Reading an antibody interface, replacement by replacement

The target is a DUF2007 domain-containing protein from Novispirillum itersonii.

Target sequence: MIEILRTNDVVLLSALEVELTVNHIDTVILDGCSSAAFGGIGMVARRLMVPADQEQEARRVYSDFMKVHG

Starting antibody Fv, with VH and VL each numbered sequentially: VH: QVQLVQSGPEVKKPGASVKVSCKASGYTFTYDLISWVRQAPGQGLEWLGWILVSDGYTNYAQKFQGRVTMTTDTSTSTASMELRSLRSDDTAVYYCARRNLRGPKDEPPKPGFALDPWGQGTLVTVSS VL: DIQMTQSPVSLSASVGDRVTITCRASQSILKNLNWYQQKPGRAPKLLIYYASNLHTGGPSRFSGRGSETEFSLTISSLQPEDFATYYCQQTLIYPFTFGQGTKLEIK

A model of the two together, with the target as the first chain:
């Protein structure tokens, strides 16, 4: 699994999870691993992860998605 | 056919630990999210957390942070959940359940993180 | 944590009835809501995912609707095998909380 997006925008993450999934790209959203990296501030960054063998197509879908929704 | 088979019932005393195992069959155990959910007798469902099998990343519910450890063993296709410092209110049926990141080619993709299938459940009884 | 509140807590209905169960989230979860059916002594089974999609092999008499904070599960014509407890679950924000359940009994 590799990270393609890290954000606190849960609406964006949910929408992108749907878009990647309908394009047959596996996704998972991780949290809890970033609190120390951000100096203990209460916001926890979330990481959208995809399998490494789907990275190129995932980044293409992400780029096209952001042109329409960004 | 994808199946999750769990270890047998456990009886523990307060202060002890318990480890429940969940063995996957019918597919390659690599890109799964395995969740653990419990149900106290006559009560509803409570999510404990999940583990990403491929990388070992975990997300635990805050309530169980510090008491729960989730692990996987890909050589045996087994996920395990350990709950430490047991109390009587930890008495419950503990379920493992899958969110499979790779589905069959002929099924439509399913957005979200719904759980299917579920293991049969493991009763853990904590009593003095 | 997002609180999920189901209504009613229990109900009795007859075979052939139209039944609706509701689920309310304490904040918007978009469409990140699943429904599970659990029969006594059995593990839950996925029924509806992403608010409105019937899980593969599920009976067509089950339908889900809603978004944001208000969701419902409808059984168009109740069958004897639909006696169960139904749970909603949100999957937008950890921890992935469940509603308290709705027990459906056949009169």
């Amino acid at each position: 699994m590799i990270e393609i997006l890290r954000t606190n925008d849960v609406v964006l993450l949910s929408a992108l999870e749907v878009e990647l999934t309908v394009n047959h790209i596996d996704t998972v959203i991780l949290d809890g691993c970033s609190s120390a990296a951000f100096g203990g501030i209460g916001m926890v960054a979330r990481r959208l992860m995809v399998p490494a063998d789907q990275e190129q197509e995932a980044r293409r879908v992400y780029s096209d998605f952001m042109k329409v929704h960004g | 056919q994808v199946q999750l088979v769990q270890s047998g019932p456990e009886v523990k005393k307060p202060g002890a630990s318990v480890k429940v195992s969940c063995k996957a069959s019918g597919y390659t155990f690599t890109y799964d999210l395995i969740s653990w959910v419990r149900q106290a007798p006559g009560q509803g469902l409570e999510w404990l957390g999940w583990i990403l099998v491929s990388d070992g990343y975990t997300n635990y519910a805050q309530k169980f942070q510090g008491r729960v450890t989730m692990t996987t063993d890909t050589s045996t296709s087994t996920a395990s959940m350990e709950l430490r410092s047991l109390r009587s209110d930890d008495t419950a049926v503990y379920y493992c359940a899958r969110r499979n990141l790779r589905g069959p080619k002929d099924e439509p993709p399913k957005p979200g993180f719904a759980l299917d299938p579920w293991g049969q459940g493991t009763l853990v009884t904590v009593s003095s | 944590d997002i609180q999920m509140t189901q209504s009613p807590v229990s109900l009795s209905a007859s075979v052939g009835d139209r039944v609706t169960i509701t689920c309310r989230a304490s904040q918007s979860i978009l469409k990140n809501l699943n429904w599970y059916q659990q029969k006594p002594g059995r593990a839950p089974k996925l029924l509806i995912y992403y608010a409105s999609n019937l899980h593969t092999g599920g009976p067509s008499r089950f339908s889900g609707r809603g978004s944001e904070t208000e969701f419902s599960l409808t059984i168009s014509s109740l069958q004897p095998e639909d006696f169960a407890t139904y749970y909603c679950q949100q999957t937008l924000i950890y921890p992935f909380t469940f509603g308290q359940g709705t027990k459906l009994e056949i009169k």

All structures and binding changes here are computed predictions, not measurements.

Imagine a mutant that differs from the starting design, our first baseline, only by VH F113I. How would its affinity compare? Predicted affinity is lower. In CDR-H3, Phe113 rests against target Glu17 and Ile29, whereas isoleucine finds no lasting contact. The shorter, branched side chain probably cannot reach as far as the ring.

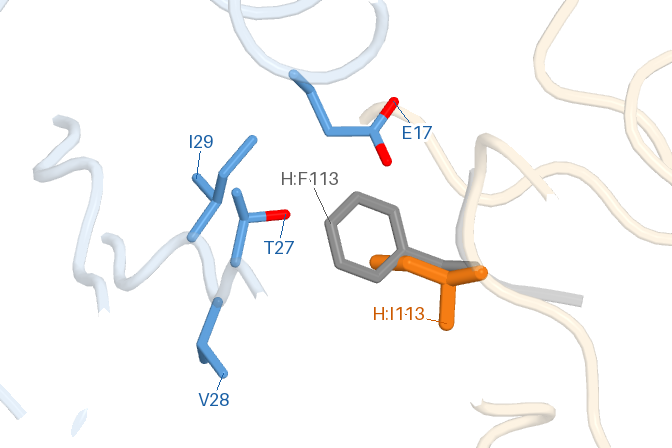
VH F113I near target Glu17 and Ile29, with the old side chain gray, the new one orange and target residues blue. Throughout, dashed lines are the polar contacts of just the one model drawn; only those that persist from model to model count as bonds in the text.

Where does VH D55W/N59R belong: stronger binder, weaker binder or no change? It is predicted to be much weaker. In the baseline's CDR-H2, Asp55 touches target Met1 and Asn59 hydrogen-bonds to target Asp31. Both replacements add bulk, but the mutant cannot be placed reliably on the target, so crowding is only a guess.

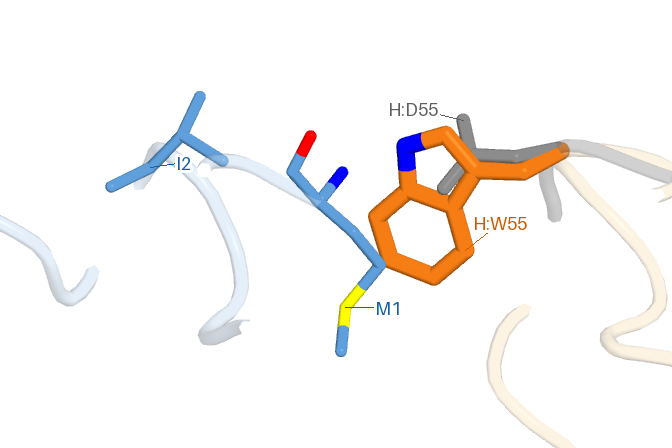
VH D55W, laid onto the baseline's pose, near target Met1 and Ile2.

Is VH F113L/VL L92Y an improvement or a regression? It is a large predicted regression. It removes the VH ring lying against target Glu17 and Ile29 and enlarges the CDR-L3 residue beside target Val10. No dependable binding arrangement emerges, and the effects of the two replacements cannot be separated.

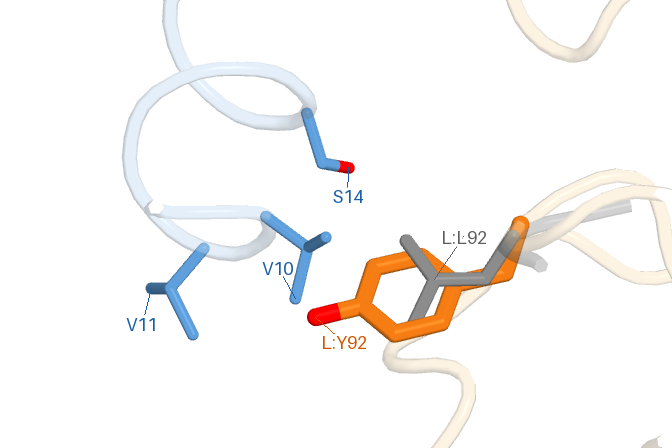
VL L92Y near target Val10, Val11 and Ser14.

Would VH D55E/N100K be preferred over the baseline? Yes, it is predicted to bind better and becomes the new baseline. VH Glu55 keeps the contact with target Met1 and adds a hydrogen bond to its backbone, plausibly because glutamate reaches one carbon farther. VH position 100, in CDR-H3, makes no persistent contact before or after, although its new charge could contribute.

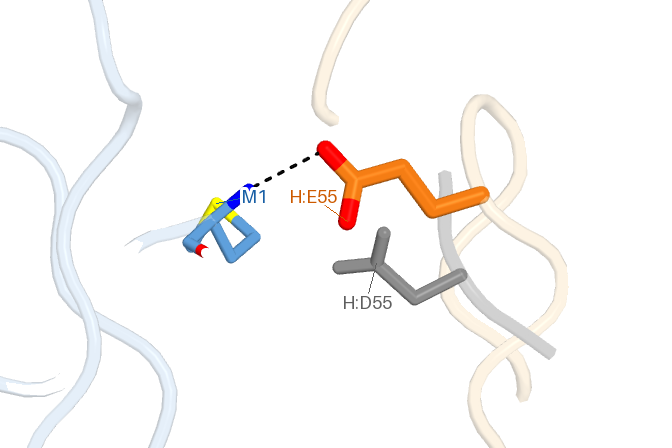
VH D55E beside target Met1.

Is the antibody a worse binder after VH G103R? No, modelled binding improves, and the replacement is carried forward. Unlike the glycine, Arg103 in CDR-H3 hydrogen-bonds through its backbone to target Asp26. It may restrain the loop or supply useful positive charge near that acid. Elsewhere, VH Leu33 and Leu101 settle against target Val28, while VH Arg99 loses its salt bridge to target Glu17 and VH Phe113 leaves target Ile29.

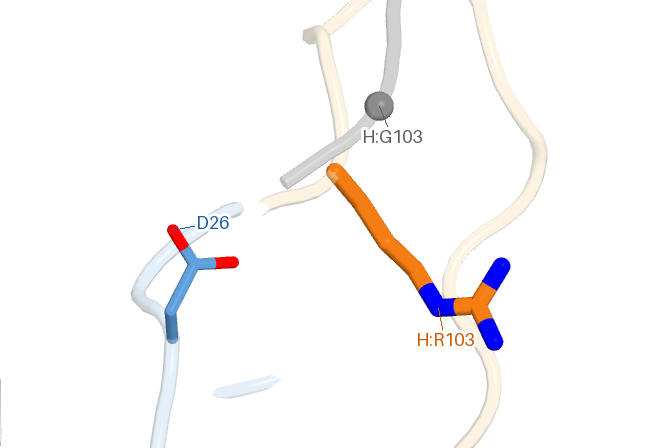
VH G103R beside target Asp26.

Suppose the only change is VH K105R. How would affinity compare? It is predicted to be roughly unchanged, so the baseline stays. Lysine and arginine both lie against target His24, suggesting that either long, positive side chain serves at this CDR-H3 position.

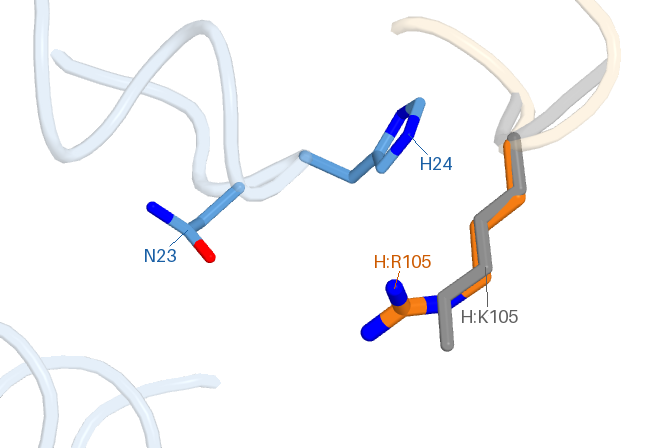
VH K105R near target Asn23 and His24.

Is VH L52F/P109F stronger, weaker or unchanged? Its computed binding is much weaker. In CDR-H2, Leu52 only grazes target Met1 and Val28, and phenylalanine leans on that methionine. In CDR-H3, Phe109 keeps proline's contacts with target Thr21 and Val22 and adds Val18, but VH Pro111 loses its hold on target Val18 and Thr21. The ring may displace its neighbour from the helix, though either replacement could be responsible for the decline.

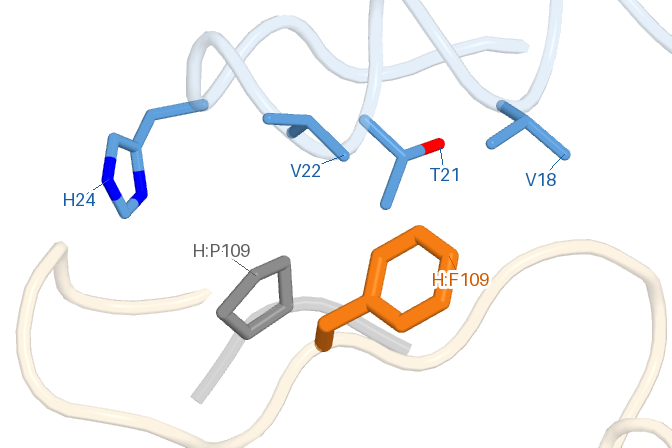
VH P109F near target Val18, Thr21, Val22 and His24.

Does VH N59Q/VL N32F improve binding or set it back? Neither: it is predicted to perform on par and is not kept. VH Gln59 hydrogen-bonds to the backbone of target Asp31, where asparagine bonded to the side chain. In CDR-L1, Phe32 trades a hydrogen bond to target Ser14 for packing against target Ser14 and Glu17. Contacts with target Val28 and Val11 are lost elsewhere, so gains and losses may cancel.

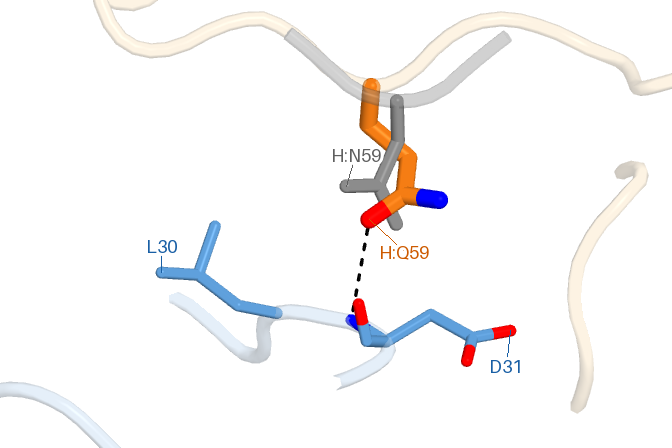
VH N59Q near target Leu30 and Asp31.

Would VL N32L/I93F be the better choice for engaging the target? No, the baseline is predicted to bind better. In CDR-L3, Ile93 only brushes target Arg46, while phenylalanine meets target Val10. However, VL Leu32 cannot hydrogen-bond to target Ser14, and VH Asn59 loses its bond to target Asp31. These polar losses may outweigh the new packing, although the previous mutant gave up the Ser14 bond at no net cost.

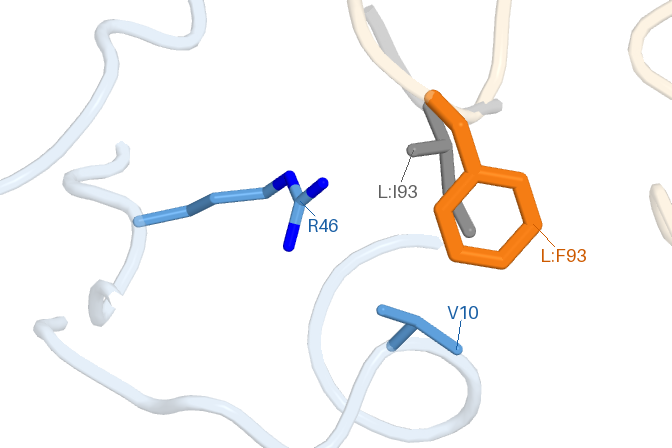
VL I93F near target Val10 and Arg46.

Does VH R102Y/VL L30K make a worse binder? Yes, it is predicted to be far worse. In CDR-H3, Arg102 forms salt bridges with target Asp26 and Asp53, which tyrosine cannot do. In CDR-L1, a charge replaces the leucine covering target Val11. Either mismatch could matter, but the mutant's placement is too uncertain to tell.

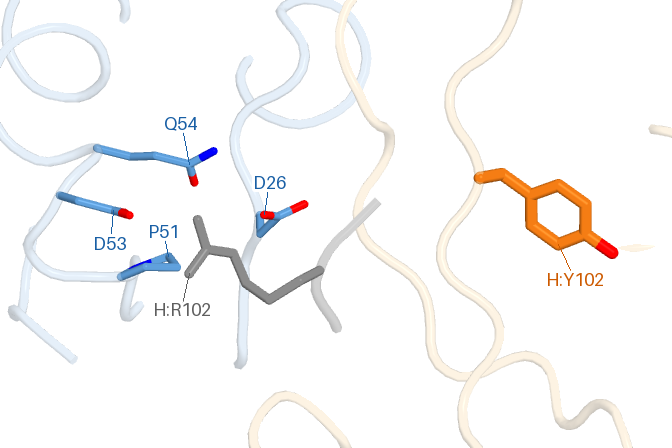
VH R102Y, laid onto the baseline's pose, near target Asp26, Pro51 and Asp53.

Picture the baseline with only VH R103M changed. What happens to affinity? Modelled affinity falls. Methionine keeps the backbone hydrogen bond to target Asp26, and VH Pro109 even gains contact with target His24, so the contacts do not explain the result. Arginine's advantage over both glycine and methionine suggests that positive charge helps here.

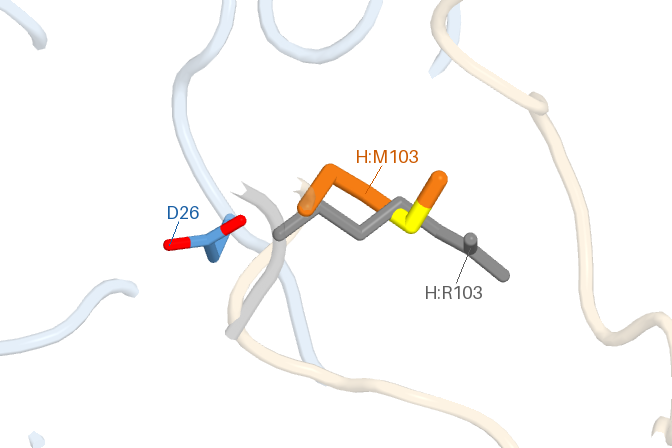
VH R103M beside target Asp26.

Should VH F113H/VL L92I be classed as stronger, weaker or unchanged? It is predicted to be stronger and becomes the baseline. VH Phe113 has by now no stable contact, whereas histidine lies against target Glu17 and hydrogen-bonds to it, as a polar ring can. VL Ile92 fits against target Val10 and Ser14, which leucine only skims. Both replacements may contribute. Around them, VH Arg99 gains a hydrogen bond to target Thr27, the backbone bond to target Asp26 passes from VH Arg103 to VH Arg102, and some packing on target Val28 is lost.

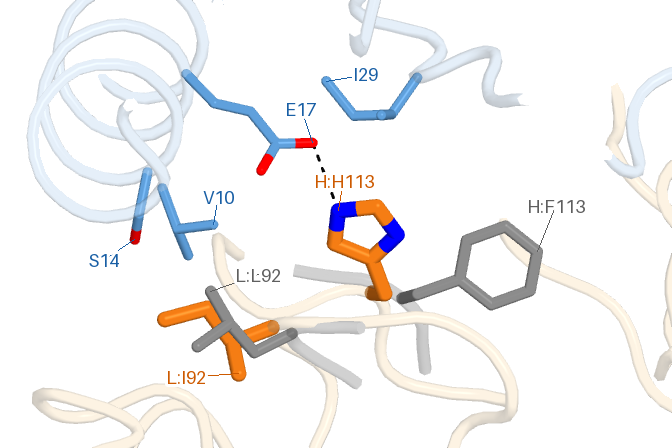
VL L92I and VH F113H with target Val10, Ser14, Glu17 and Ile29.

Is VH R99A/E107M a step forward or back? It is a large step back in predicted binding. Both replacements lie in CDR-H3. VH Arg99 hydrogen-bonds to the backbone and side chain of target Thr27, and alanine reaches neither. VH position 107 hardly meets target His24 in either form, making the lost arginine the likelier cause. VH His113 also stops packing against target Glu17.

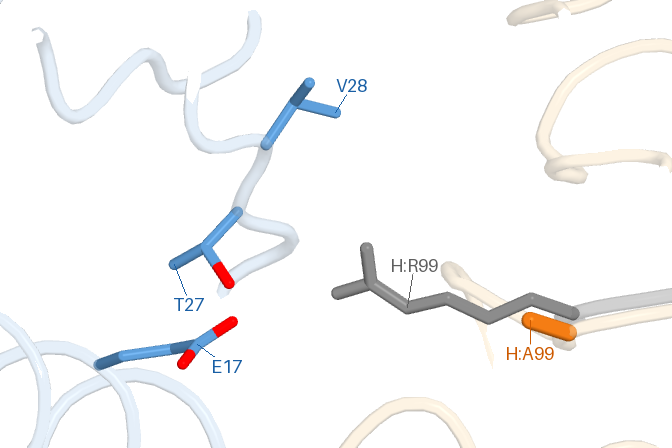
VH R99A near target Glu17, Thr27 and Val28.

Would VH L33Y/R102L be favored over the baseline? No, the baseline has better computed binding. In CDR-H1, Tyr33 exchanges leucine's faint contact with target Val28 for a hydrogen bond to the backbone of target Thr27. VH Leu102 keeps its backbone bond and meets target Thr21 and His24, but gives up the salt bridges to target Asp26 and Asp53. VH Arg103 takes those over, so the cost may lie partly in CDR-H2, which loses contacts with target Met1 and Leu30.

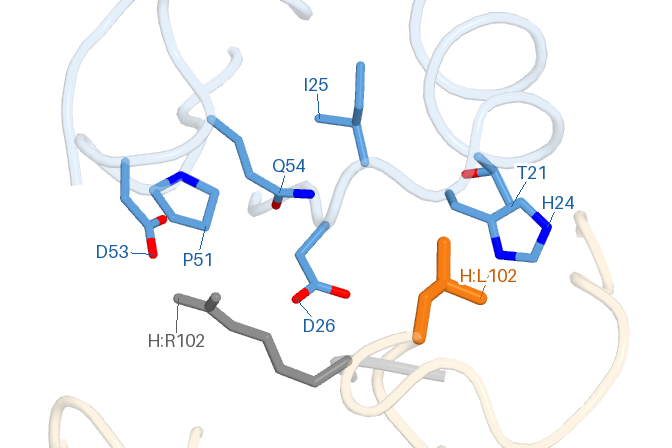
VH R102L near target Thr21, His24, Asp26 and Asp53.

Is binding worse after VH T58M/R99Y? Yes, it is predicted to be worse. In CDR-H2, Met58 keeps the backbone-to-backbone bond with target Ser35 but lacks threonine's other hydrogen bonds to it. VH Tyr99 loses arginine's bonds to target Thr27, and VH Arg102 loosens its hold on target Asp26 and Pro51. Both replacements remove polar contacts, so both may contribute.

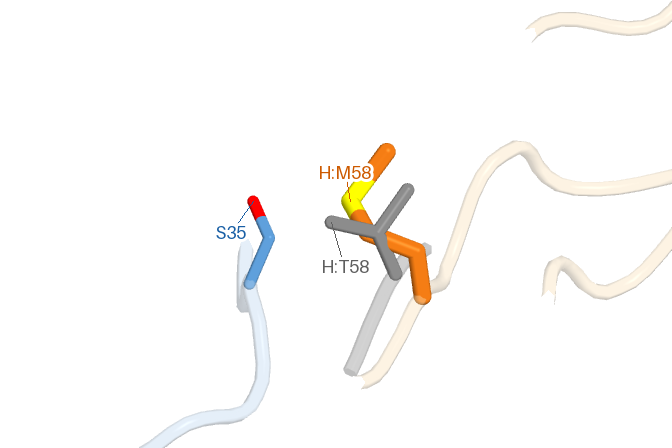
VH T58M beside target Ser35.

If a mutant differs only by VL Y94F, how does its affinity compare? Expected affinity is lower. In CDR-L3, Tyr94 hydrogen-bonds to the backbone of target Ile29 and lies against target Ile29 and Asp31. Phenylalanine makes only glancing contact with target Asp31 and Arg46. Since the replacement removes just a hydroxyl, that group appears to anchor the ring.

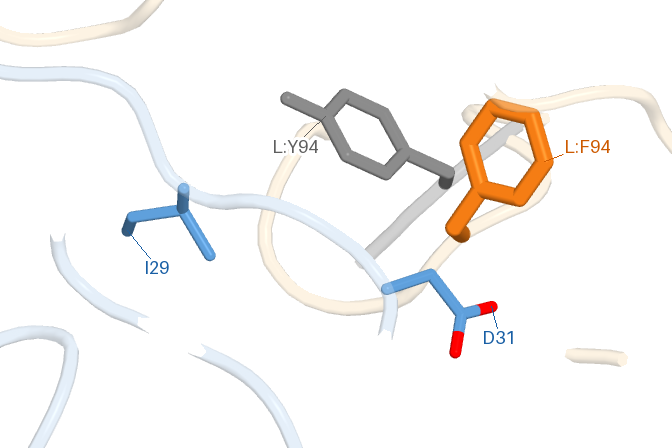
VL Y94F near target Ile29 and Asp31.

Which describes VH Y57P/R103G: stronger, weaker or no change? The prediction is weaker. In CDR-H2, Tyr57 spans target Met1, Leu30 and Ala36, while proline retains only the alanine contact. VH Gly103 loses arginine's slight touch on target His24, and VH Arg102 stops packing against target Asp26. Reduced aromatic coverage and lost charge are both plausible causes.

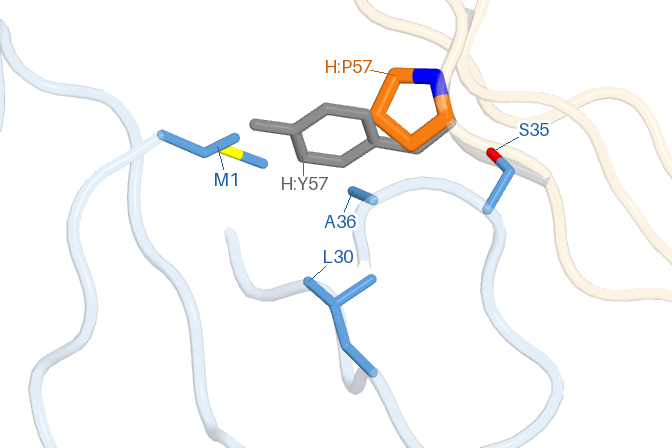
VH Y57P near target Met1, Leu30, Ser35 and Ala36.

Is VH L33R/R99K an improvement or a regression? It is a predicted regression. VH Arg33 loses leucine's marginal contact with target Val28, and VH Lys99 makes neither of the bonds to target Thr27. Lysine preserves the charge, so arginine's reach and forked hydrogen-bonding tip may be what matters, although this pair does not isolate it.

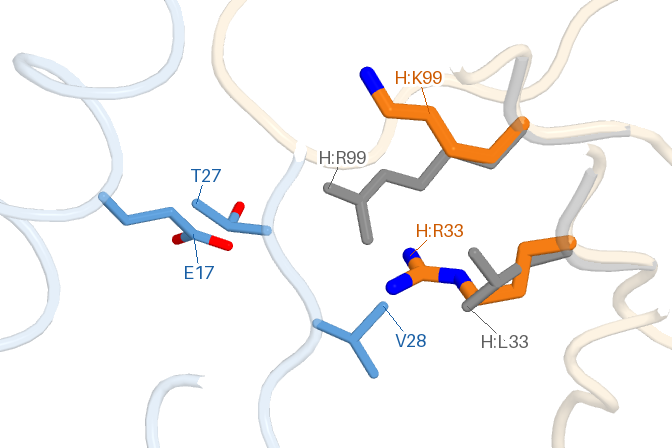
VH R99K and VH L33R near target Glu17, Thr27 and Val28.

The best design overall carries VH D55E/N100K/G103R/F113H and VL L92I. It is predicted to bind far better than the starting design, and its interface is modelled with confidence.

Final sequence: VH: QVQLVQSGPEVKKPGASVKVSCKASGYTFTYDLISWVRQAPGQGLEWLGWILVSEGYTNYAQKFQGRVTMTTDTSTSTASMELRSLRSDDTAVYYCARRKLRRPKDEPPKPGHALDPWGQGTLVTVSS VL: DIQMTQSPVSLSASVGDRVTITCRASQSILKNLNWYQQKPGRAPKLLIYYASNLHTGGPSRFSGRGSETEFSLTISSLQPEDFATYYCQQTIIYPFTFGQGTKLEIK

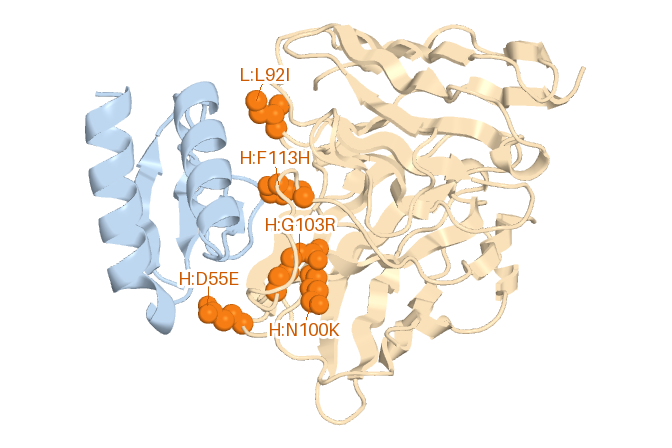
The final complex, with the target pale blue, the binder pale orange and side chains that differ from the start as orange spheres.

Against this target, the predictions favor a CDR-H3 rich in arginine: VH Arg99 for hydrogen bonds to target Thr27, VH Arg102 for salt bridges to target Asp26 and Asp53, and VH Arg103, probably for its charge. They also favor well-placed polar groups, with VH Glu55 at the backbone of target Met1, VH Thr58 at target Ser35, VH His113 at target Glu17 and VL Tyr94 at the backbone of target Ile29. Of these choices, only VH Arg103 and VL Tyr94 are supported by single replacements; the rest are inferred from pairs.

For packing, the favored design has VH Trp50 and Tyr57 over target Leu30, compact VH Pro109 and Pro111 along the helix around target Thr21, and aliphatic VL Leu30 and Ile92 against target Val11 and Val10. VH position 105 accepts lysine or arginine. The predictions argue against removing the three arginines or the VL Tyr94 hydroxyl, putting an aliphatic side chain at VH 113, or adding bulky rings that gain a contact at a neighbour's expense.